The starting design is an 83-residue minibinder that lays two helices against its target, a DUF2281 domain-containing protein from Cyanophyceae. Every structure and binding outcome described here is a computer prediction, and none comes from a laboratory measurement.

Target sequence: MIKELDVVTLTRDIKAHGLAKGSCGAVVHCYSDGKGFEVEFTDELGESSNVLTLERADIQLERTIIEAQVIELLNYLPEDLLAEVRDFAEFLKQKQQQKAG

Starting binder sequence: SDNLTDREERELVRKEAYEDAYELAEDYYEQLAERDGEDSEEAQRRRRIRTEAAAERMVEANFMRIFLIHHAKRKLERRRAAQ

The two are predicted to dock like this:
């Protein structure tokens, strides 16, 4: 479920605003019908921004893309390196839990 | 606060991101050093170099995401304060 402050990427070009497929934005509002989102895109310098109203089909959670990329990479690892990835992921999970309290 | 230039804001966010990344990498490499029983002066120096490199890499890979979220949070806070 997409929520405020989620990072999303465009699934298509939006030429009217000079935005390409894959451009990253942050969700700044979710409409109550769950179908519309306001997404803010900034340039690399952070000096200008566009807030666009987009539909669910126009965006994809960056988290989902990263998860798929990780899974693809794991398919190329021998078992000993895969175990090291697991161990590092467990370390990160424990660090996150310590900060949460 | 809002009196920072855009360049100053980016530098502050990058510095804080680096400090967080450094702490994380340092904790991880200390855990590995305990597992491996390695604590020579040379091993400590190599561990510090690895920690610095890892922190720099983590910030490089994630800075645009970190700054985008920081910028969005400021917009939301201003929106809530304005009504």

The binder's first helix meets a helix of the target. There, binder residues L24, D27, Y28 and Q31 gather around the target's F91, with some also reaching target residues F88, L92 and K95. Nearer the start of the chain, the binder's R10 hydrogen bonds to the backbone of L45 in a target loop.

The second helix runs past that loop and across the target's strands. Binder residues L68, I69 and L76 cover a mostly nonpolar surface that includes the target's L5, V7, C24, G25, A26 and V28. Around it, the binder's R65, K75, R79 and R80 form salt bridges with the target's E62, E40, E38 and E4, respectively. Each variant below makes one or two swaps in the best binder so far, called the template, and is compared with it.

The first variant carries L76I, and predicted affinity rises. Leucine at this spot on the second helix touches the target's L5 and V28. Isoleucine rests against V28 in this model, while the neighbouring binder residue K75 gains contact with the target's V51. The side chain is just as large and nonpolar but branches closer to the backbone, which may let this part of the helix settle better on the strands. L76I joins the template.

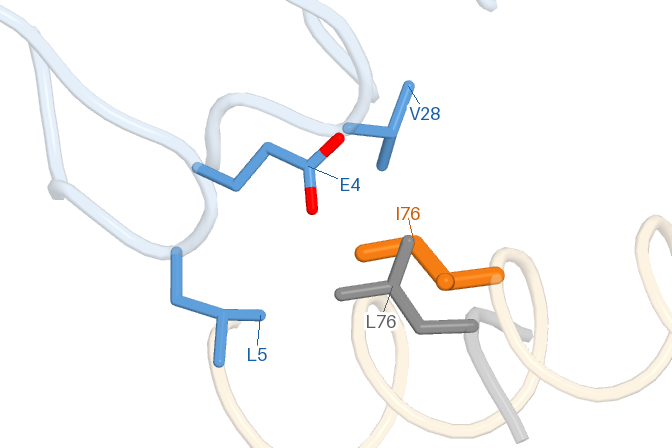
The L76I swap, with the old side chain in gray, the new one in orange and target residues E4, L5 and V28 in blue. In every panel, a dashed line is a polar contact in that particular model; some don't hold up in repeat predictions, and the text doesn't count them.

With N3R and L24K together, predicted binding is much weaker. In the template, the binder's loop residue N3 only grazes the target's E47, whereas L24 nestles among the target's F91, L92 and K95. The variant cannot be placed reliably on the target, so its contacts are unknown. Putting a charge into a hydrophobic patch is the likelier problem, but neither swap is tested alone.

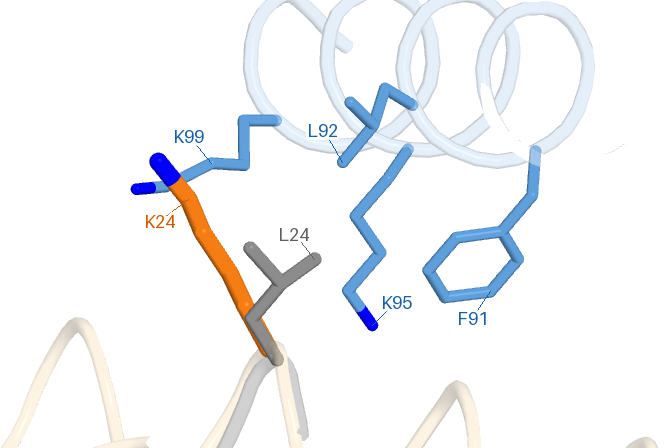
L24K beside target residues F91, L92, K95 and K99, with the variant laid onto the earlier design's pose.

L68F, on the second helix, is predicted to be damaging. Leucine lies against the target's C24, G25 and T42, and phenylalanine keeps C24 and T42 but loses G25. Because glycine has no side chain, touching it means coming close to the target's backbone, and a rigid ring may fit there less well. The template keeps its leucine.

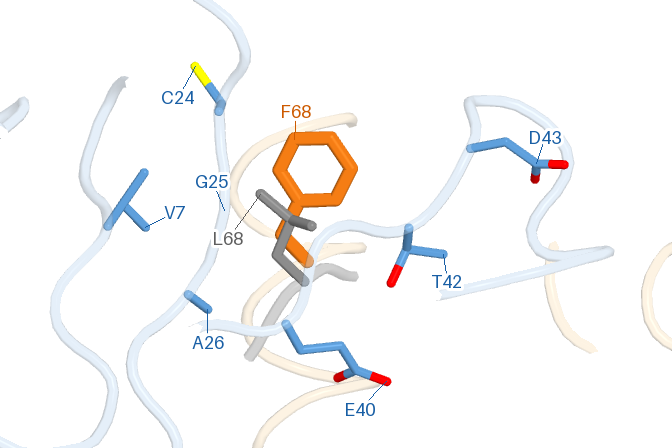
L68F and the surrounding target residues, including C24, G25, A26 and T42.

Pairing I76W with R79Y makes predicted affinity fall sharply. The binder's I76 had covered the target's V28, and its R79 had formed a salt bridge with the target's E38. No dependable bound arrangement emerges for the variant. Two bulky rings about a helical turn apart could crowd the strands, and tyrosine cannot supply the lost charge, though the share of each swap is unknown.

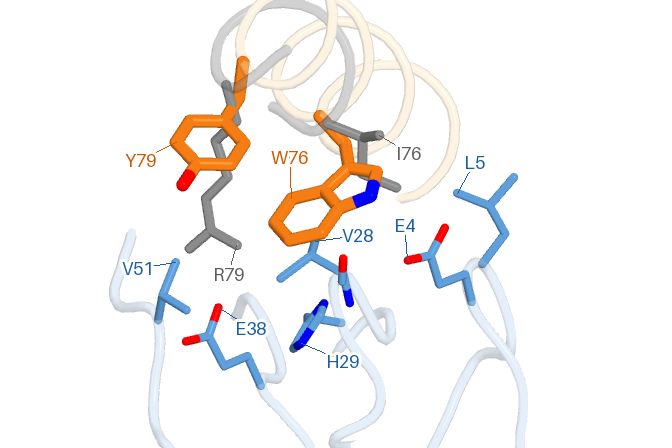
I76W and R79Y superimposed on the earlier design's pose, near target residues L5, V28, H29 and E38.

Next comes H71R, and predicted binding is stronger. In the template, this second-helix histidine only brushes the target's E40, T42 and G46. Arginine hydrogen bonds to the backbone of G46, and the binder's D6 comes into contact with that same glycine. The longer side chain, rich in hydrogen bond donors, plausibly secures a loop that histidine can hardly reach. The template now carries L76I and H71R.

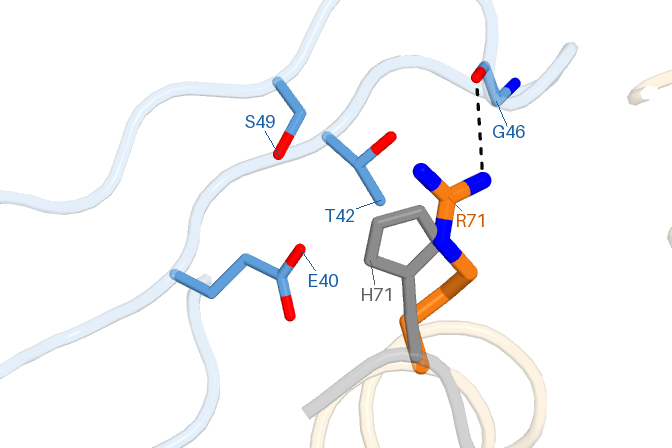
H71R with target residues E40, T42, G46 and S49.

When L68F is made in this updated template, predicted affinity falls. Leucine here touches the target's C24 and G25, while phenylalanine touches C24 and T42. The ring has now given up G25 in two backgrounds, which supports the idea that a close fit at this spot matters more than added bulk.

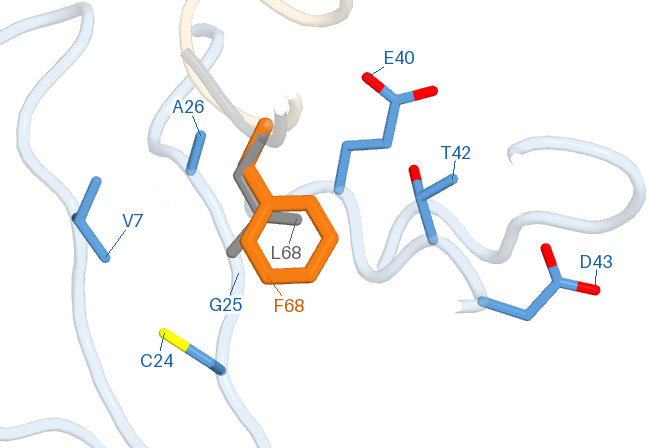
L68F in the template containing R71, with target residues including C24, G25 and T42.

D27Q, on the first helix, is predicted to be tolerated, with no real change in binding. Aspartate leans on the target's F91 and forms a salt bridge with its K95. Glutamine keeps the F91 contact and offers K95 a hydrogen bond instead, while the binder's R10 loses a hydrogen bond to the backbone of the target's E44. A neutral polar partner seems sufficient for this lysine. With nothing gained, D27 stays.

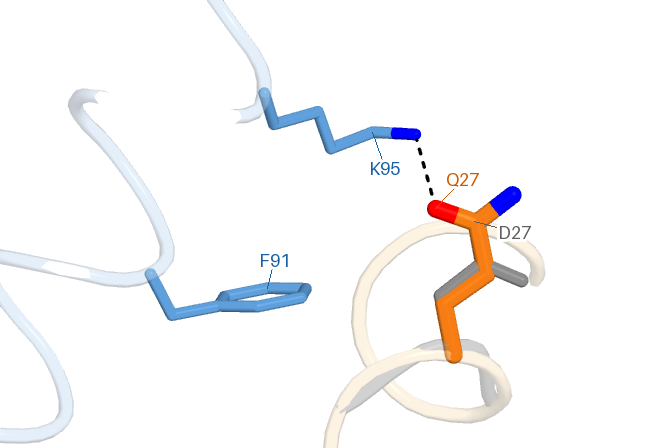
D27Q next to the target's F91 and K95.

At the same position, D27E leaves predicted affinity about level. Glutamate preserves both the contact with the target's F91 and the salt bridge to K95, and it also lies along the lysine's side chain. That extra contact brings no evident benefit, suggesting that this site has some freedom in length as well as charge. The template is unchanged.

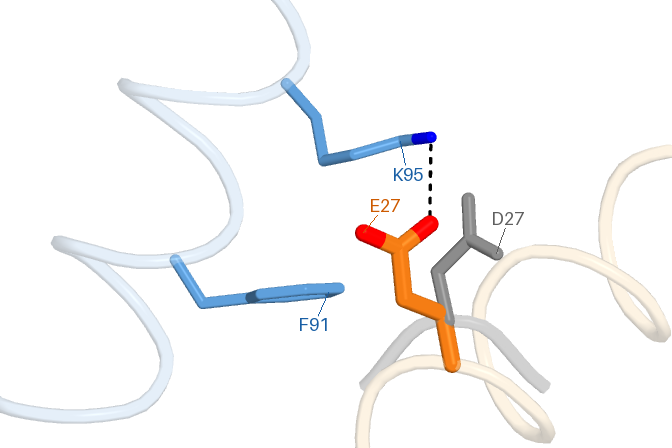
D27E next to the target's F91 and K95.

The combination of L24F and I69M is predicted to be severely damaging. Phenylalanine keeps leucine's contacts with the target's F91, L92 and K95 and adds F88, while methionine touches the target's V7 just as isoleucine did. The binder's D27 loses contact with F91, but its L68, R71 and R79 gain interactions with the target's F41, E40 and V28 backbone, respectively. These contacts do not explain so large a loss, and neither swap can be singled out. A busier interface need not be a better one.

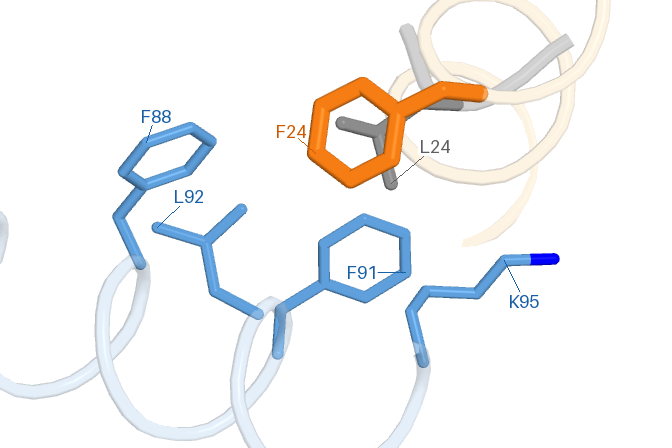
L24F among target residues F88, F91, L92 and K95.

For L68V with I76E, predicted binding is far weaker. At binder position 68, the shorter valine keeps the target's G25 but no longer reaches C24. The binder's I76 touches the target's E4, L5 and V28 in the current template, and glutamate holds none of them. Nearby, the binder's K75 parts from the target's V28 and V51, and its R79 loses the salt bridge to E38. An acid facing nonpolar residues and other acids may push this end of the helix away, though the valine could contribute too.

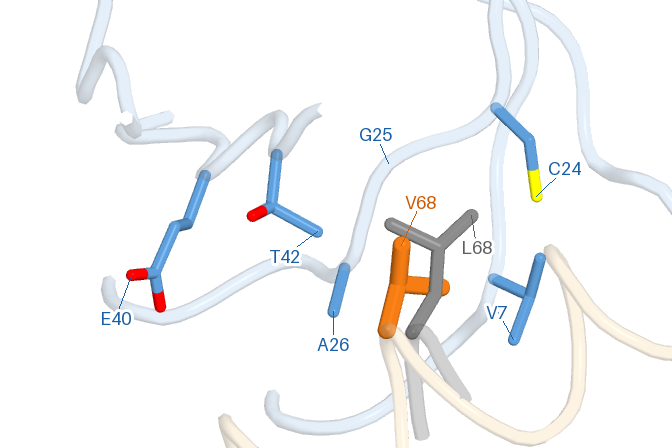
L68V with nearby target residues, including V7, C24, G25 and A26.

Predicted affinity falls with F67V. This second-helix phenylalanine rests on the target's T42 and G46, whereas valine makes no consistent contact. The first helix is affected too: the binder's D6 leaves the target's G46, and its R10 loses both the target's L45 and the hydrogen bond to the E44 backbone. The ring may help hold the target loop where both binder helices can reach it.

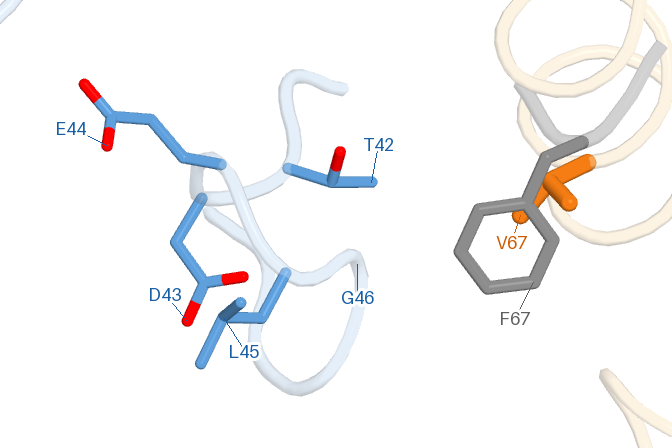
F67V alongside the target stretch from T42 to G46.

Y28K makes predicted binding much weaker. On the first helix, tyrosine meets the target's F88 and F91, but lysine retains only F88. The binder's R10 and R71 also lose their hydrogen bonds to the target loop. New interactions, from R71 to the target's E40 and from binder R79 to the target's V28 and H29, do not compensate. The target's phenylalanines probably favor a broad aromatic partner over a thin, charged chain.

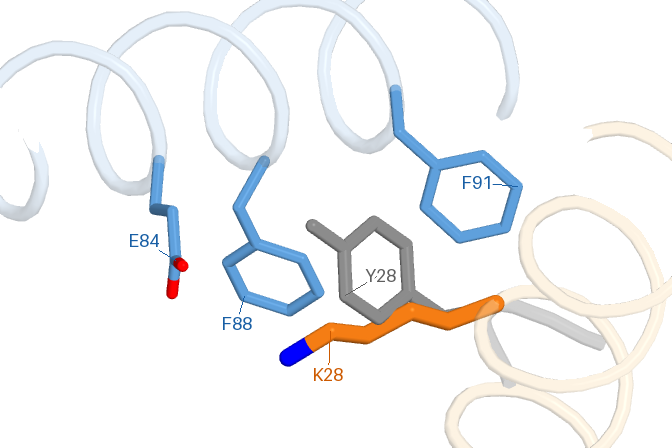
Y28K facing target residues E84, F88 and F91.

The S40D variant shows essentially no change in predicted affinity. Position 40 lies in a binder loop, where neither serine nor aspartate has any lasting contact with the target. The added charge is presumably too remote to matter, and the swap is not kept.

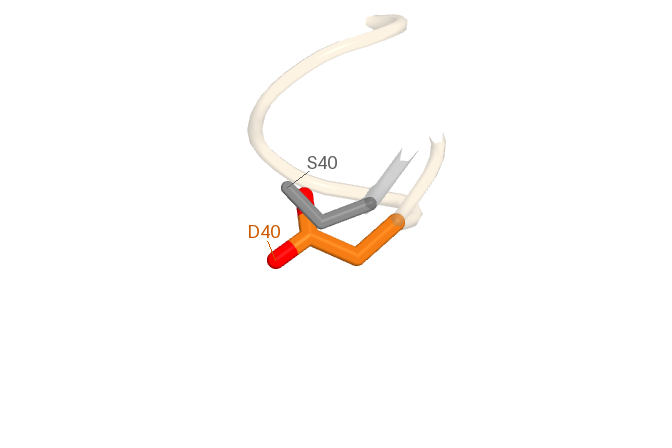
S40D, with no target residue close enough to be drawn.

Together, M64Y and K75R are predicted to be advantageous. Methionine at binder position 64 touches only the target's E44, while tyrosine extends along T42, D43 and E44 and hydrogen bonds to the T42 backbone. Arginine at binder position 75 keeps lysine's contacts with the target's V28, E40 and V51, including the E40 salt bridge. The binder's R10 also shifts its backbone hydrogen bond from the target's E44 to L45. Tyrosine's broader hold on the loop is a plausible explanation, but the credit belongs to the pair. Both swaps enter the template.

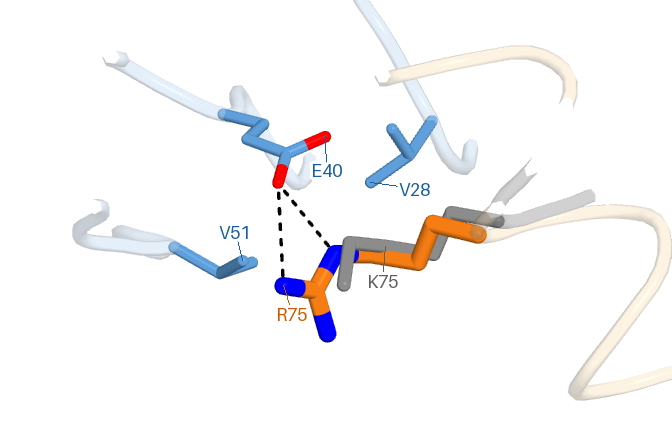
K75R with target residues V28, E40 and V51.

R80M is predicted to be tolerated, leaving binding about where it was. Arginine, near the end of the second helix, forms a salt bridge with the target's E4, and methionine finds no stable partner. Salt bridges at the rim of an interface often contribute little because water competes for both charges, which may be the case here. The template retains R80.

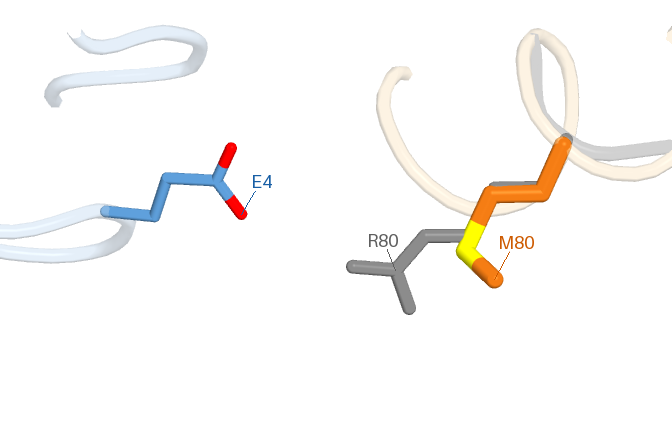
R80M near the target's E4.

With F67Y and A72L, predicted affinity falls steeply. Phenylalanine at binder position 67 sits against the target's G46, while tyrosine only skims L45 and G46. The binder's A72 lies just within reach of the target's L5, A26, V27, V28 and E40, and leucine presses against all of these except V27. Meanwhile, binder R75 loses the target's V28 and V51, and binder D6 loses G46. Leucine may act as a wedge between helix and strands, although its effect cannot be separated from that of the tyrosine.

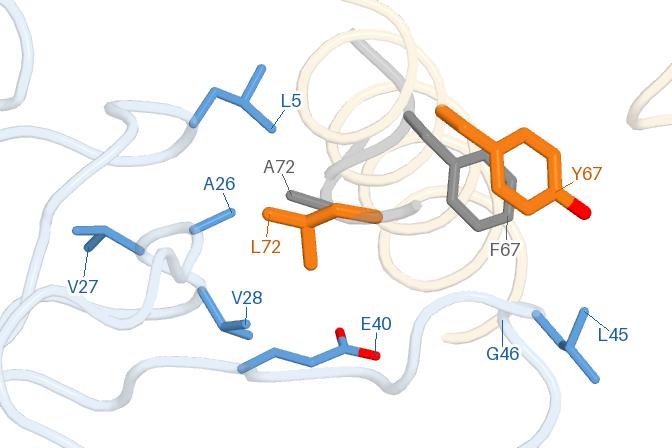
A72L and F67Y with target residues including L5, A26, V28, E40, L45 and G46.

Predicted binding holds steady with D6N. Early in the first helix, aspartate touches the target's G46, and asparagine keeps that contact while adding a hydrogen bond to the glycine's backbone. The new bond may simply replace one that water would otherwise make. D6 remains in the template.

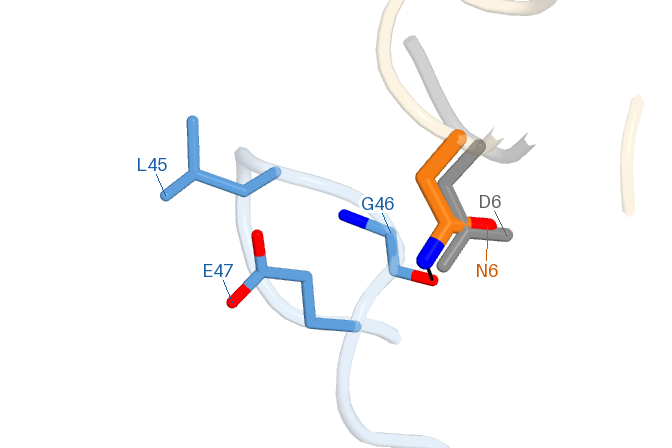
D6N beside target residues L45, G46 and E47.

A variant with F67L and I76R has weaker predicted binding. Leucine keeps only a trace of phenylalanine's contact with the target's G46. Arginine retains isoleucine's contacts with the target's E4 and L5 and adds a salt bridge to E4, but gives up V28. The binder's D6 and R10 lose contacts with the target loop, while its L68, R71 and A72 gain interactions with the target's F41, T42 and A26, respectively. A looser loop and the lost V28 contact may both outweigh these gains, and neither swap is adopted.

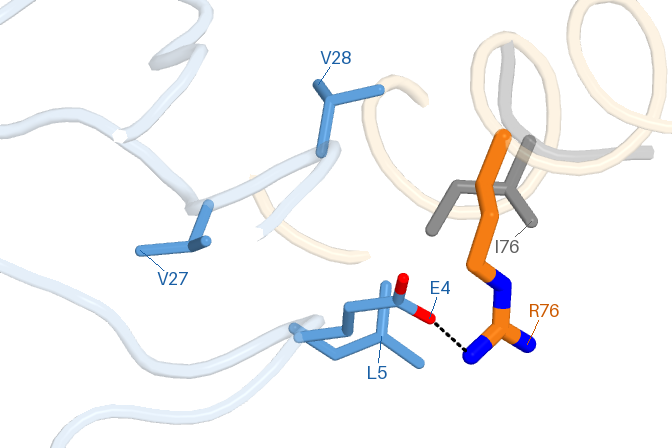
I76R with target residues E4, L5, V27 and V28.

The best design overall carries M64Y, H71R, K75R and L76I. Its predicted binding is far stronger than that of the starting design, and its interface is modelled with confidence.

Final binder sequence: SDNLTDREERELVRKEAYEDAYELAEDYYEQLAERDGEDSEEAQRRRRIRTEAAAERMVEANFYRIFLIHRAKRRIERRRAAQ

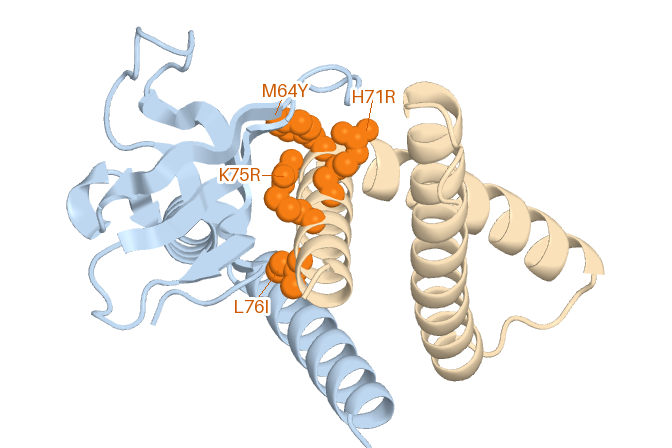
The whole final complex, with the target in pale blue, the binder in pale orange and the side chains that differ from the start as orange spheres.

The predictions favor a binder that engages three parts of this target. Against the target helix bearing F88, F91 and L92, they favor leucine at binder position 24 and aromatic tyrosine at 28. Lysine at 28 is very costly, while the evidence for 24 comes only from paired swaps. Binder position 27 accepts aspartate, glutamate or glutamine as a partner for the target's K95.

Along the target's T42 to G46, the predictions favor side chains that can reach the backbone: phenylalanine at binder position 67 and arginine at 71, with R10 approaching from the other helix. Tyrosine at binder position 64 is favored in combination with arginine at 75, which pairs with the target's E40.

Over the target's strands, they favor medium-sized aliphatic side chains, with leucine at binder position 68 against the target's C24 and G25, and isoleucine at 76 against its V28. The clearest things to avoid are phenylalanine at binder position 68, valine at 67 and lysine at 28. Paired swaps also argue for caution with charge or extra bulk at 24 and 76, and with enlarging the alanine at 72. Binder positions 6, 40 and 80 tolerate the swaps tried, making them reasonable places to adjust charge while preserving predicted binding.